# Editing a minibinder against a bacterial corrinoid adenosyltransferase

The surface that the binder covered on this bacterial corrinoid adenosyltransferase had two parts: a helical face mixing charged and hydrophobic side chains, and a neighbouring loop with exposed backbone groups. The 63-residue minibinder lay across both, mainly through its second helix.

Target sequence: MKIYTRTGDRGETGLGDGRRVPKDSPRVATYGEVDELNSLIGVCLTTLTEPDLVALLGTIQDQLFTLQADLALPLSSKRPGKRITSEQVAGLEQAIDRYDAELEPLRSFILPGGSQAGALLHYARTVARRAERAVVHLQGVDPVNPQALIYLNRLSDLLFVLARWQNQRDGRPETPPTYA

Starting binder sequence: GERERREVQRQVRRFYNRYKGDEDLEAQTRYLLRELKKFSEDPGSEVAELRRQYEIVKARIEQ

The two are predicted to dock like this:
Amino acid sequence: MKIYTRTGDRGETGLGDGRRVPKDSPRVATYGEVDELNSLIGVCLTTLTEPDLVALLGTIQDQLFTLQADLALPLSSKRPGKRITSEQVAGLEQAIDRYDAELEPLRSFILPGGSQAGALLHYARTVARRAERAVVHLQGVDPVNPQALIYLNRLSDLLFVLARWQNQRDGRPETPPTYA
Amino acid sequence: GERERREVQRQVRRFYNRYKGDEDLEAQTRYLLRELKKFSEDPGSEVAELRRQYEIVKARIEQ
Repeated sequence: MKIYTRTGDRGETGLGDGRRVPKDSPRVATYGEVDELNSLIGVCLTTLTEPDLVALLGTIQDQLFTLQADLALPLSSKRPGKRITSEQVAGLEQAIDRYDAELEPLRSFILPGGSQAGALLHYARTVARRAERAVVHLQGVDPVNPQALIYLNRLSDLLFVLARWQNQRDGRPETPPTYA
Repeated sequence: GERERREVQRQVRRFYNRYKGDEDLEAQTRYLLRELKKFSEDPGSEVAELRRQYEIVKARIEQ
């Protein structure tokens, strides 16, 4: 069997319940944004060595895979499917608190950057925020698991904290804007 | 002076209350908003520095 199917060549794709929709529909666009985020976290992982952080992001990639399926399966569908849970959101909050405890209080706004790893985590943060906006748009036209939006919101906060933590570990000072 | 300090403290308190629950704010903005409030309540904070920090956070939120 070839890896390609050609069923998407006319600008359509299947939802989690088998319905065919345009590829640019809000639902398809939204889980596509989460797919990009998950891929970018994979890029971040190529630059990271701290075992607990690597394990955390691996868990997050599994949860983002669940979130993609959650978003692809309308709430009206009778098909069974996994949904993002409030417990998974709480896990992100616990991670935020754990890593934030090792950071000095911010004294000013900081530019996104630093080491390669820190800069990529900042990039992933902004892609998470774009995925969050896509969920907001989808919610305006179709019901969505409310944990989906909350998860992405918390994930962008976590990625900010991880970018700071990683830059501190890498010995890269945070750069404030000049306000010029 | 002490009158000017109290006026800036009131401005910061009103500003903090307006934005403390805004879920659209980025993480660093929410953090700095909380630190601004703490600084305004520190009896050792200088009025000029409090005003400067307030204007920086205000400009970011309301740009």

All structures and changes in binding were predicted by computation, and none was checked by measurement. Each design was made from the best one so far, called the template, and compared with it.

## The helical face

Binding to the target under Ala27Pro was predicted to be greatly improved. At the start of the binder's second helix, alanine had rested against target Asp157 and Phe160. Proline kept these contacts and also reached target Arg125, Arg129 and Ser156, although binder Ile56 lost touch with target Tyr179. Proline is well tolerated in the first turn of a helix, and its ring may have seated this end more snugly in the starting design. The variant became the template.

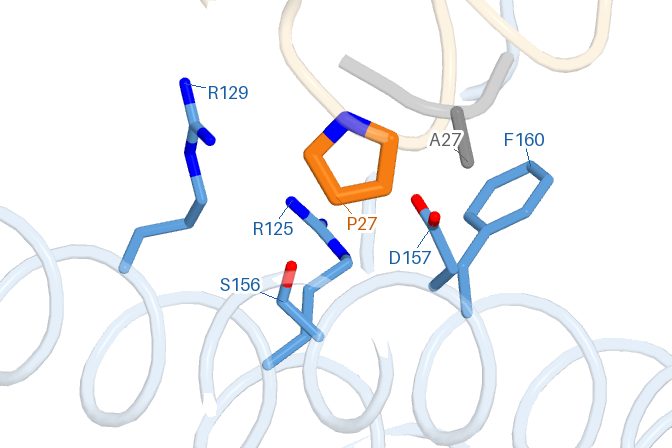
Ala27Pro beside target Arg125, Arg129, Ser156, Asp157 and Phe160, with the old side chain gray, the new one orange and target residues blue. These views use one predicted model apiece and draw its polar contacts as dashes; the text counts only contacts that most of the models share.

## The target loop

For Gln28Ile with Glu35Leu, the computed verdict was strongly destabilizing for binding. Both original residues had tied the second helix to the target's backbone, Gln28 by a hydrogen bond to Ile110 and Glu35 by one to Leu106. Aliphatic side chains cannot make such bonds, but the variant could not be placed reliably, and neither edit could be blamed alone. The template was kept.

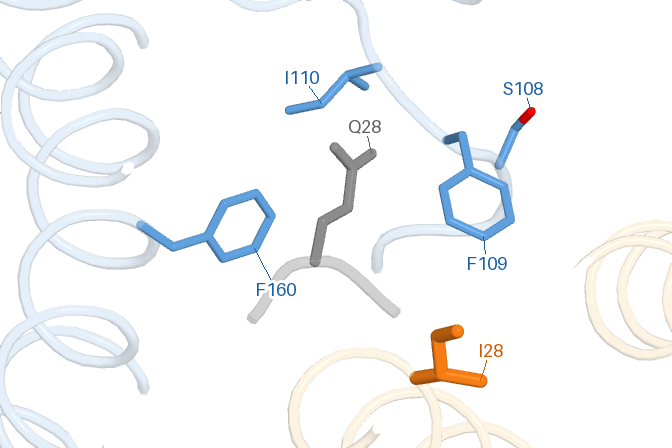
Gln28Ile laid onto the earlier design's pose, near target Ser108, Phe109, Ile110 and Phe160.

Much weaker binding was computed for Leu32Phe with Glu35Gly, and the pair was discarded. In the middle of the second helix, phenylalanine covered the same target stretch as leucine, Leu106 to Phe109. Glycine gave up the hydrogen bond to target Leu106 and only grazed the loop. That loss, glycine's poor helix propensity or crowding by the larger ring could each have contributed.

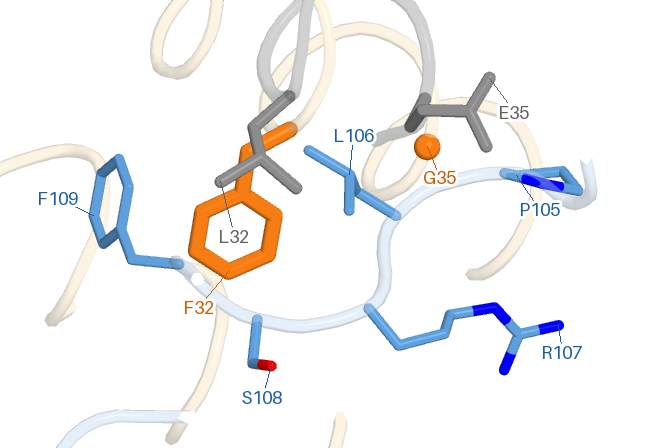
Leu32Phe and Glu35Gly along the target loop from Pro105 to Phe109.

Against the template, the design with Glu35Trp and Arg52Asp was predicted to bind far more weakly. Binder Glu35 and third-helix Arg52 had hydrogen-bonded to the backbone of target Leu106 and Arg107, respectively. No dependable model of the new complex emerged, but bulky tryptophan and short, acidic aspartate seemed unlikely to reproduce those bonds. Neither edit was retained.

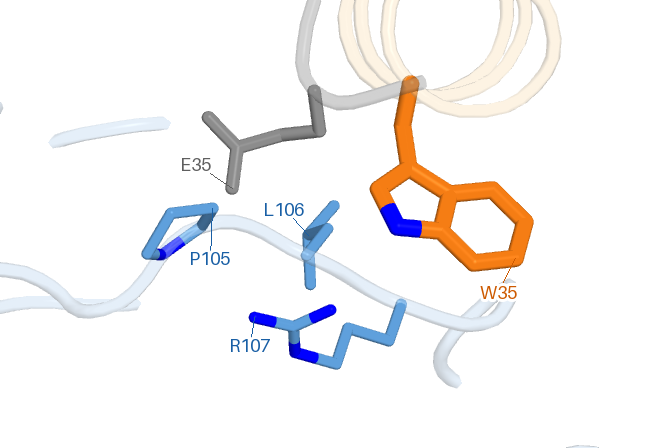
Glu35Trp beside target Pro105, Leu106 and Arg107.

## The rim of the interface

Modelled binding under Gln53Phe with Ile56Glu was improved. On the binder's third helix, Phe53 lay against target Arg107, as glutamine had. Glu56 kept isoleucine's contact with target Phe109 and added a hydrogen bond to target Tyr179. An aromatic ring offers arginine a broad surface, and a carboxylate suits a tyrosine hydroxyl, so either edit might have helped. Both entered the template.

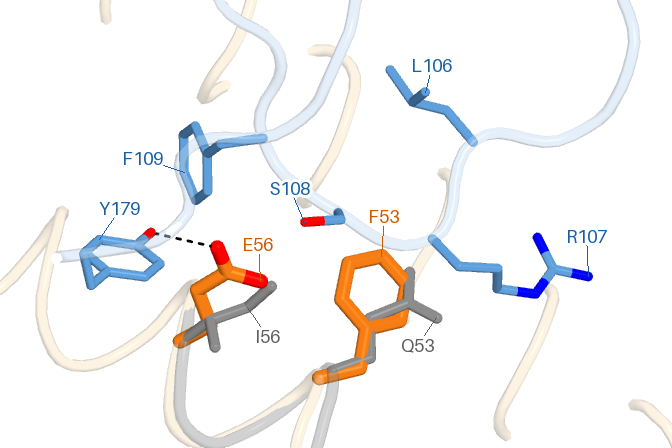
Gln53Phe and Ile56Glu with target Arg107, Phe109 and Tyr179.

The change to Glu23Val with Arg30Asn was predicted to destabilize binding, and the template stood. Position 23, in a binder loop, hardly met the target as either glutamate or valine. On the second helix, Arg30 had formed a salt bridge with target Asp157, which the shorter, neutral asparagine scarcely reached. Losing that bridge probably outweighed any relief of repulsion from nearby target Arg129, though the edits were not tested separately.

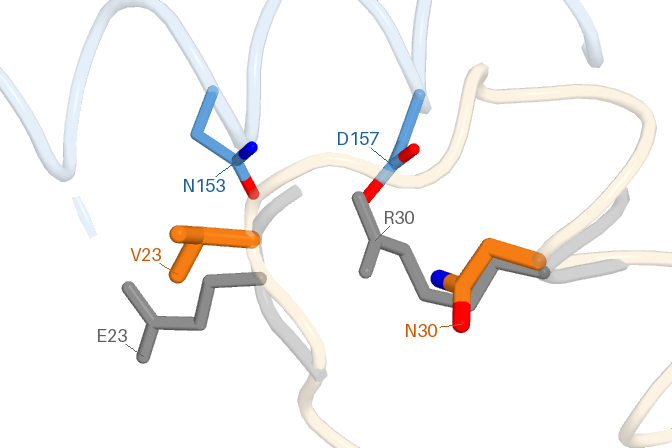
Glu23Val and Arg30Asn near target Asn153 and Asp157.

## The core along the second helix

For Leu32Gln, the computation gave essentially unaltered binding. Glutamine stayed against target Leu106 and Phe109 and hydrogen-bonded to the backbone of Ser108, a residue that leucine had simply touched. Binder Phe53 and Glu56 gained contacts with the target loop, while Pro27 lost its contact with target Phe160. The changes apparently balanced, and Leu32 remained in the template.

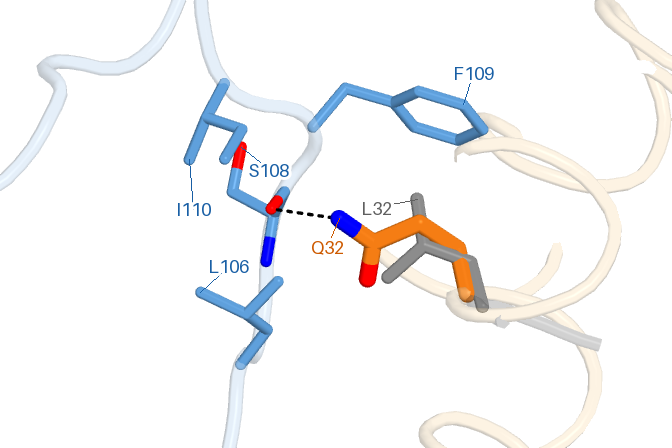
Leu32Gln among target Leu106, Ser108, Phe109 and Ile110.

Compared with the template, the design with Gln28Leu and Phe39Asp was expected to bind much more weakly. Besides its hydrogen bond, Gln28 had nestled against target Phe109, Ile110 and Phe160, while Phe39, farther along the helix, had leaned on target Arg107. The variant's placement was too uncertain to show new contacts. A poor fit of branched leucine and the loss of the aromatic ring were both plausible causes, and the pair was dropped.

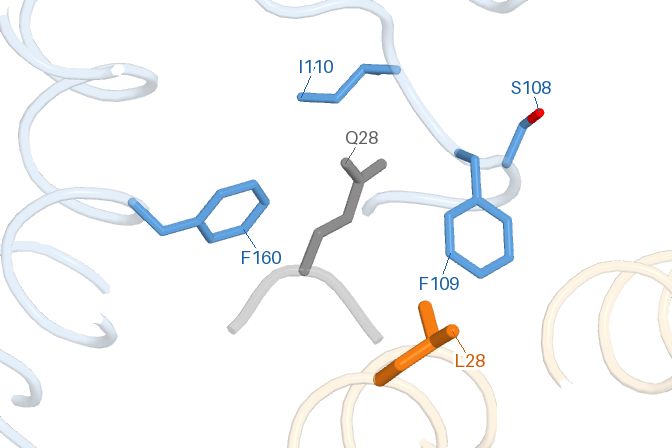
Gln28Leu superimposed on the earlier design's pose, with target Ser108, Phe109, Ile110 and Phe160.

Predicted binding under Tyr31Arg was severely impaired. The binder's tyrosine had fitted against target Leu106, Phe160 and Val161 and hydrogen-bonded to target Asp100 and Arg164. Arginine made a salt bridge with Asp100 and still touched Phe160, but lost the other hydrophobic contacts and brought positive charge close to Arg164. Binder Arg34 also lost its own bridge to Asp100, and Glu35 its bond to the target backbone. This single edit suggested that the site suited a neutral ring with a polar tip. Tyr31 stayed.

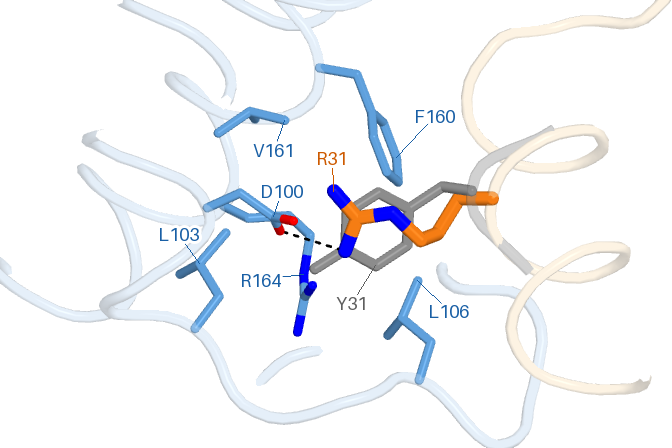
Tyr31Arg among target Asp100, Leu106, Phe160, Val161 and Arg164.

The computed verdict on Tyr31Leu with Arg52Thr was a large loss of binding, so neither edit went forward. The variant had no trustworthy position on the target, leaving only inference. Leucine lacked the ring and hydroxyl with which Tyr31 had engaged its site, and threonine was probably too short to reach the backbone of target Arg107 as Arg52 had.

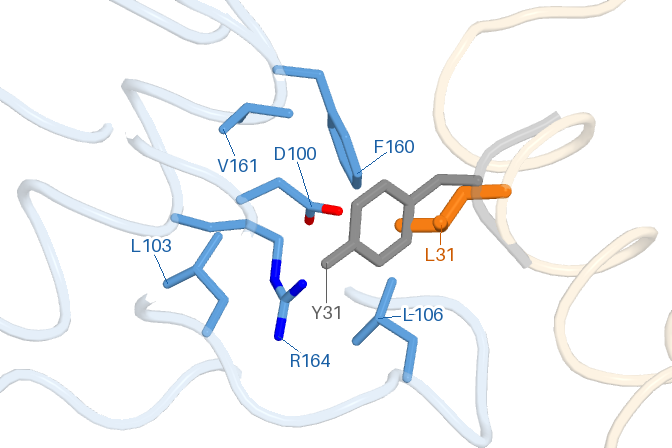
Tyr31Leu with target Asp100, Leu106, Phe160, Val161 and Arg164.

About the same binding was computed for Gln28Met. Methionine preserved the packing against target Phe109, Ile110 and Phe160 without the hydrogen bond to Ile110, and the backbone of binder Leu25 gained a bond to target Arg129. Glutamine's bond therefore appeared dispensable. A flexible, unbranched shape may have mattered more, although isoleucine and leucine had been tried only alongside other edits. The template kept Gln28.

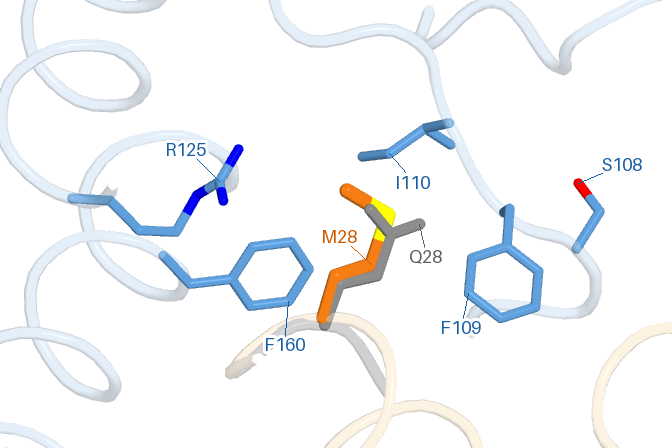
Gln28Met beside target Phe109, Ile110, Arg125 and Phe160.

## The ends of the second helix and the charged patches

Relative to the template, the design with Pro27Ala and Phe39Ala was predicted to bind far more weakly. Ala27 touched only target Asp157 and Phe160, and Ala39 no longer held target Arg107. Between them, binder Tyr31, Arg34 and Glu35 lost polar bonds to target Arg164, Asp100 and Leu106, respectively. Trimming both ends may have loosened the whole helix, and the design was set aside.

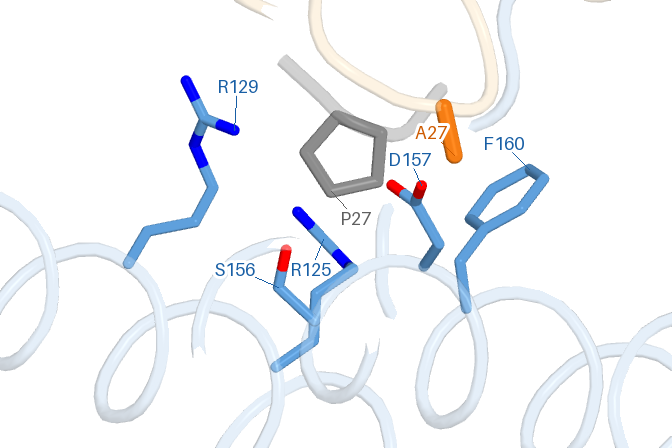
Pro27Ala facing target Arg125, Arg129, Ser156, Asp157 and Phe160.

Binding under Tyr31Glu with Arg34Glu was modelled as greatly impaired. Both original residues had engaged target Asp100, tyrosine by a hydrogen bond and arginine by a salt bridge. No reliable complex was obtained, but the new carboxylates would probably have repelled that aspartate, and the tyrosine ring was gone as well. The template was unchanged.

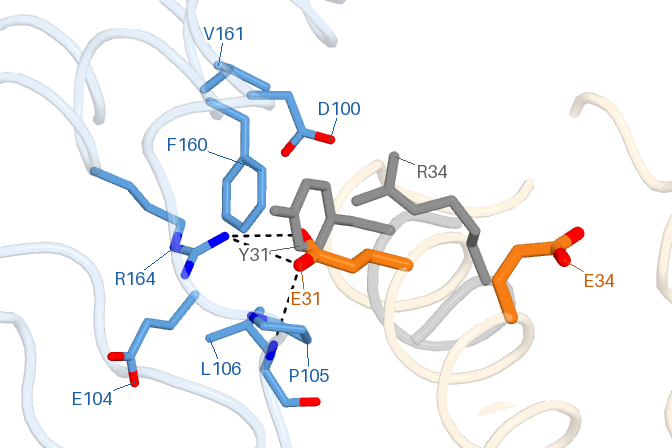
Tyr31Glu and Arg34Glu near target Asp100, Leu106, Phe160 and Arg164.

For Pro27Asn with Glu35Phe, the predicted effect on binding was strongly destabilizing. Asn27 hydrogen-bonded to target Arg125, Ser156 and Asp157. Phe35 lay along the target loop but gave up glutamate's bond to the Leu106 backbone and its salt bridge with Arg107. Binder Arg52 and Glu56 also lost hydrogen bonds to the target. The new polar contacts may not have repaid these losses and the cost of shedding water, and the pair was rejected.

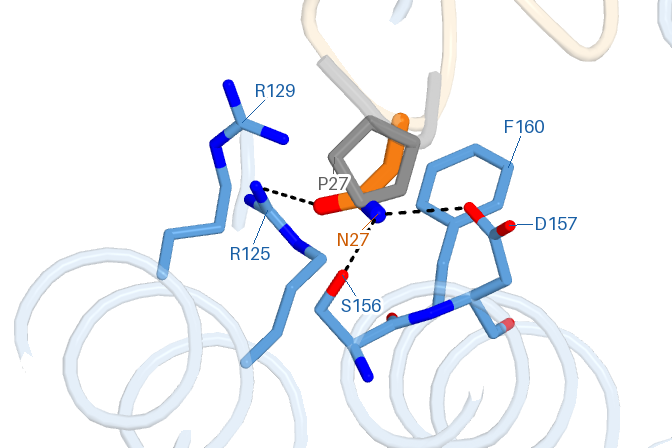
Pro27Asn beside target Arg125, Arg129, Ser156, Asp157 and Phe160.

Tighter binding was computed for Glu23Arg with Pro27Ala. Whereas Glu23 had only brushed the target, Arg23 hydrogen-bonded through its backbone to target Arg129, as did binder Leu25. Ala27 covered less than proline but kept target Arg125 and Ser156, and binder Arg30 gained a bond to the backbone of target Asn153. Since alanine had fared worse than proline earlier, the edited loop may have settled in a way that made proline unnecessary. The contacts did not explain the role of the new arginine side chain. Both edits were carried forward.

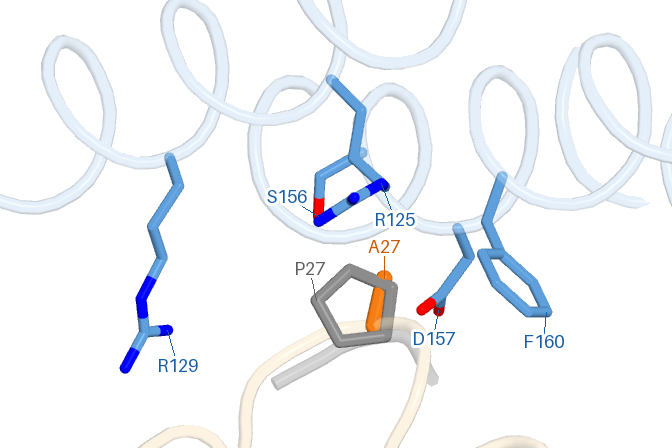
Pro27Ala with target Arg125, Arg129, Ser156, Asp157 and Phe160.

## The whole interface

This last template was the best design overall and was predicted, with a confidently modelled interface, to bind far better than the start. It carried Glu23Arg, Gln53Phe and Ile56Glu, with position 27 back at alanine.

Final binder sequence: GERERREVQRQVRRFYNRYKGDRDLEAQTRYLLRELKKFSEDPGSEVAELRRFYEEVKARIEQ

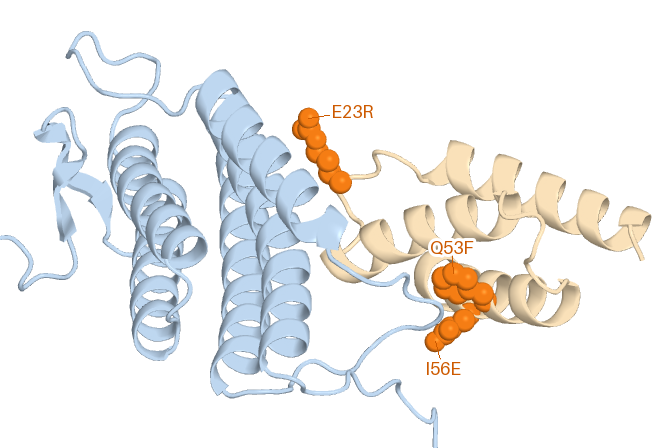
The final complex, with the target pale blue, the binder pale orange and side chains that differ from the start as orange spheres.

The predictions favored a binder whose second helix carried the interface, most clearly through Tyr31, with its ring against hydrophobic target residues and its hydroxyl between target Asp100 and Arg164. Nearby, they accepted glutamine or methionine at binder position 28 and leucine or glutamine at 32. The better designs kept Arg30 and Arg34 opposite target Asp157 and Asp100, Glu35 and Arg52 bonded to the target loop's backbone, and Phe39 against target Arg107, although the evidence for these came from paired edits.

At the rim, the predictions favored Phe53 together with Glu56, an aromatic ring for target Arg107 and a hydrogen-bond acceptor for target Tyr179. Position 27 depended on context: proline helped in the starting design, while alanine served alongside Arg23, with the binder loop's backbone engaging target Arg129. The changes to avoid were a charged residue at 31 and, less certainly, branched side chains at 28, acid facing target Asp100, and nonpolar replacements for Glu35.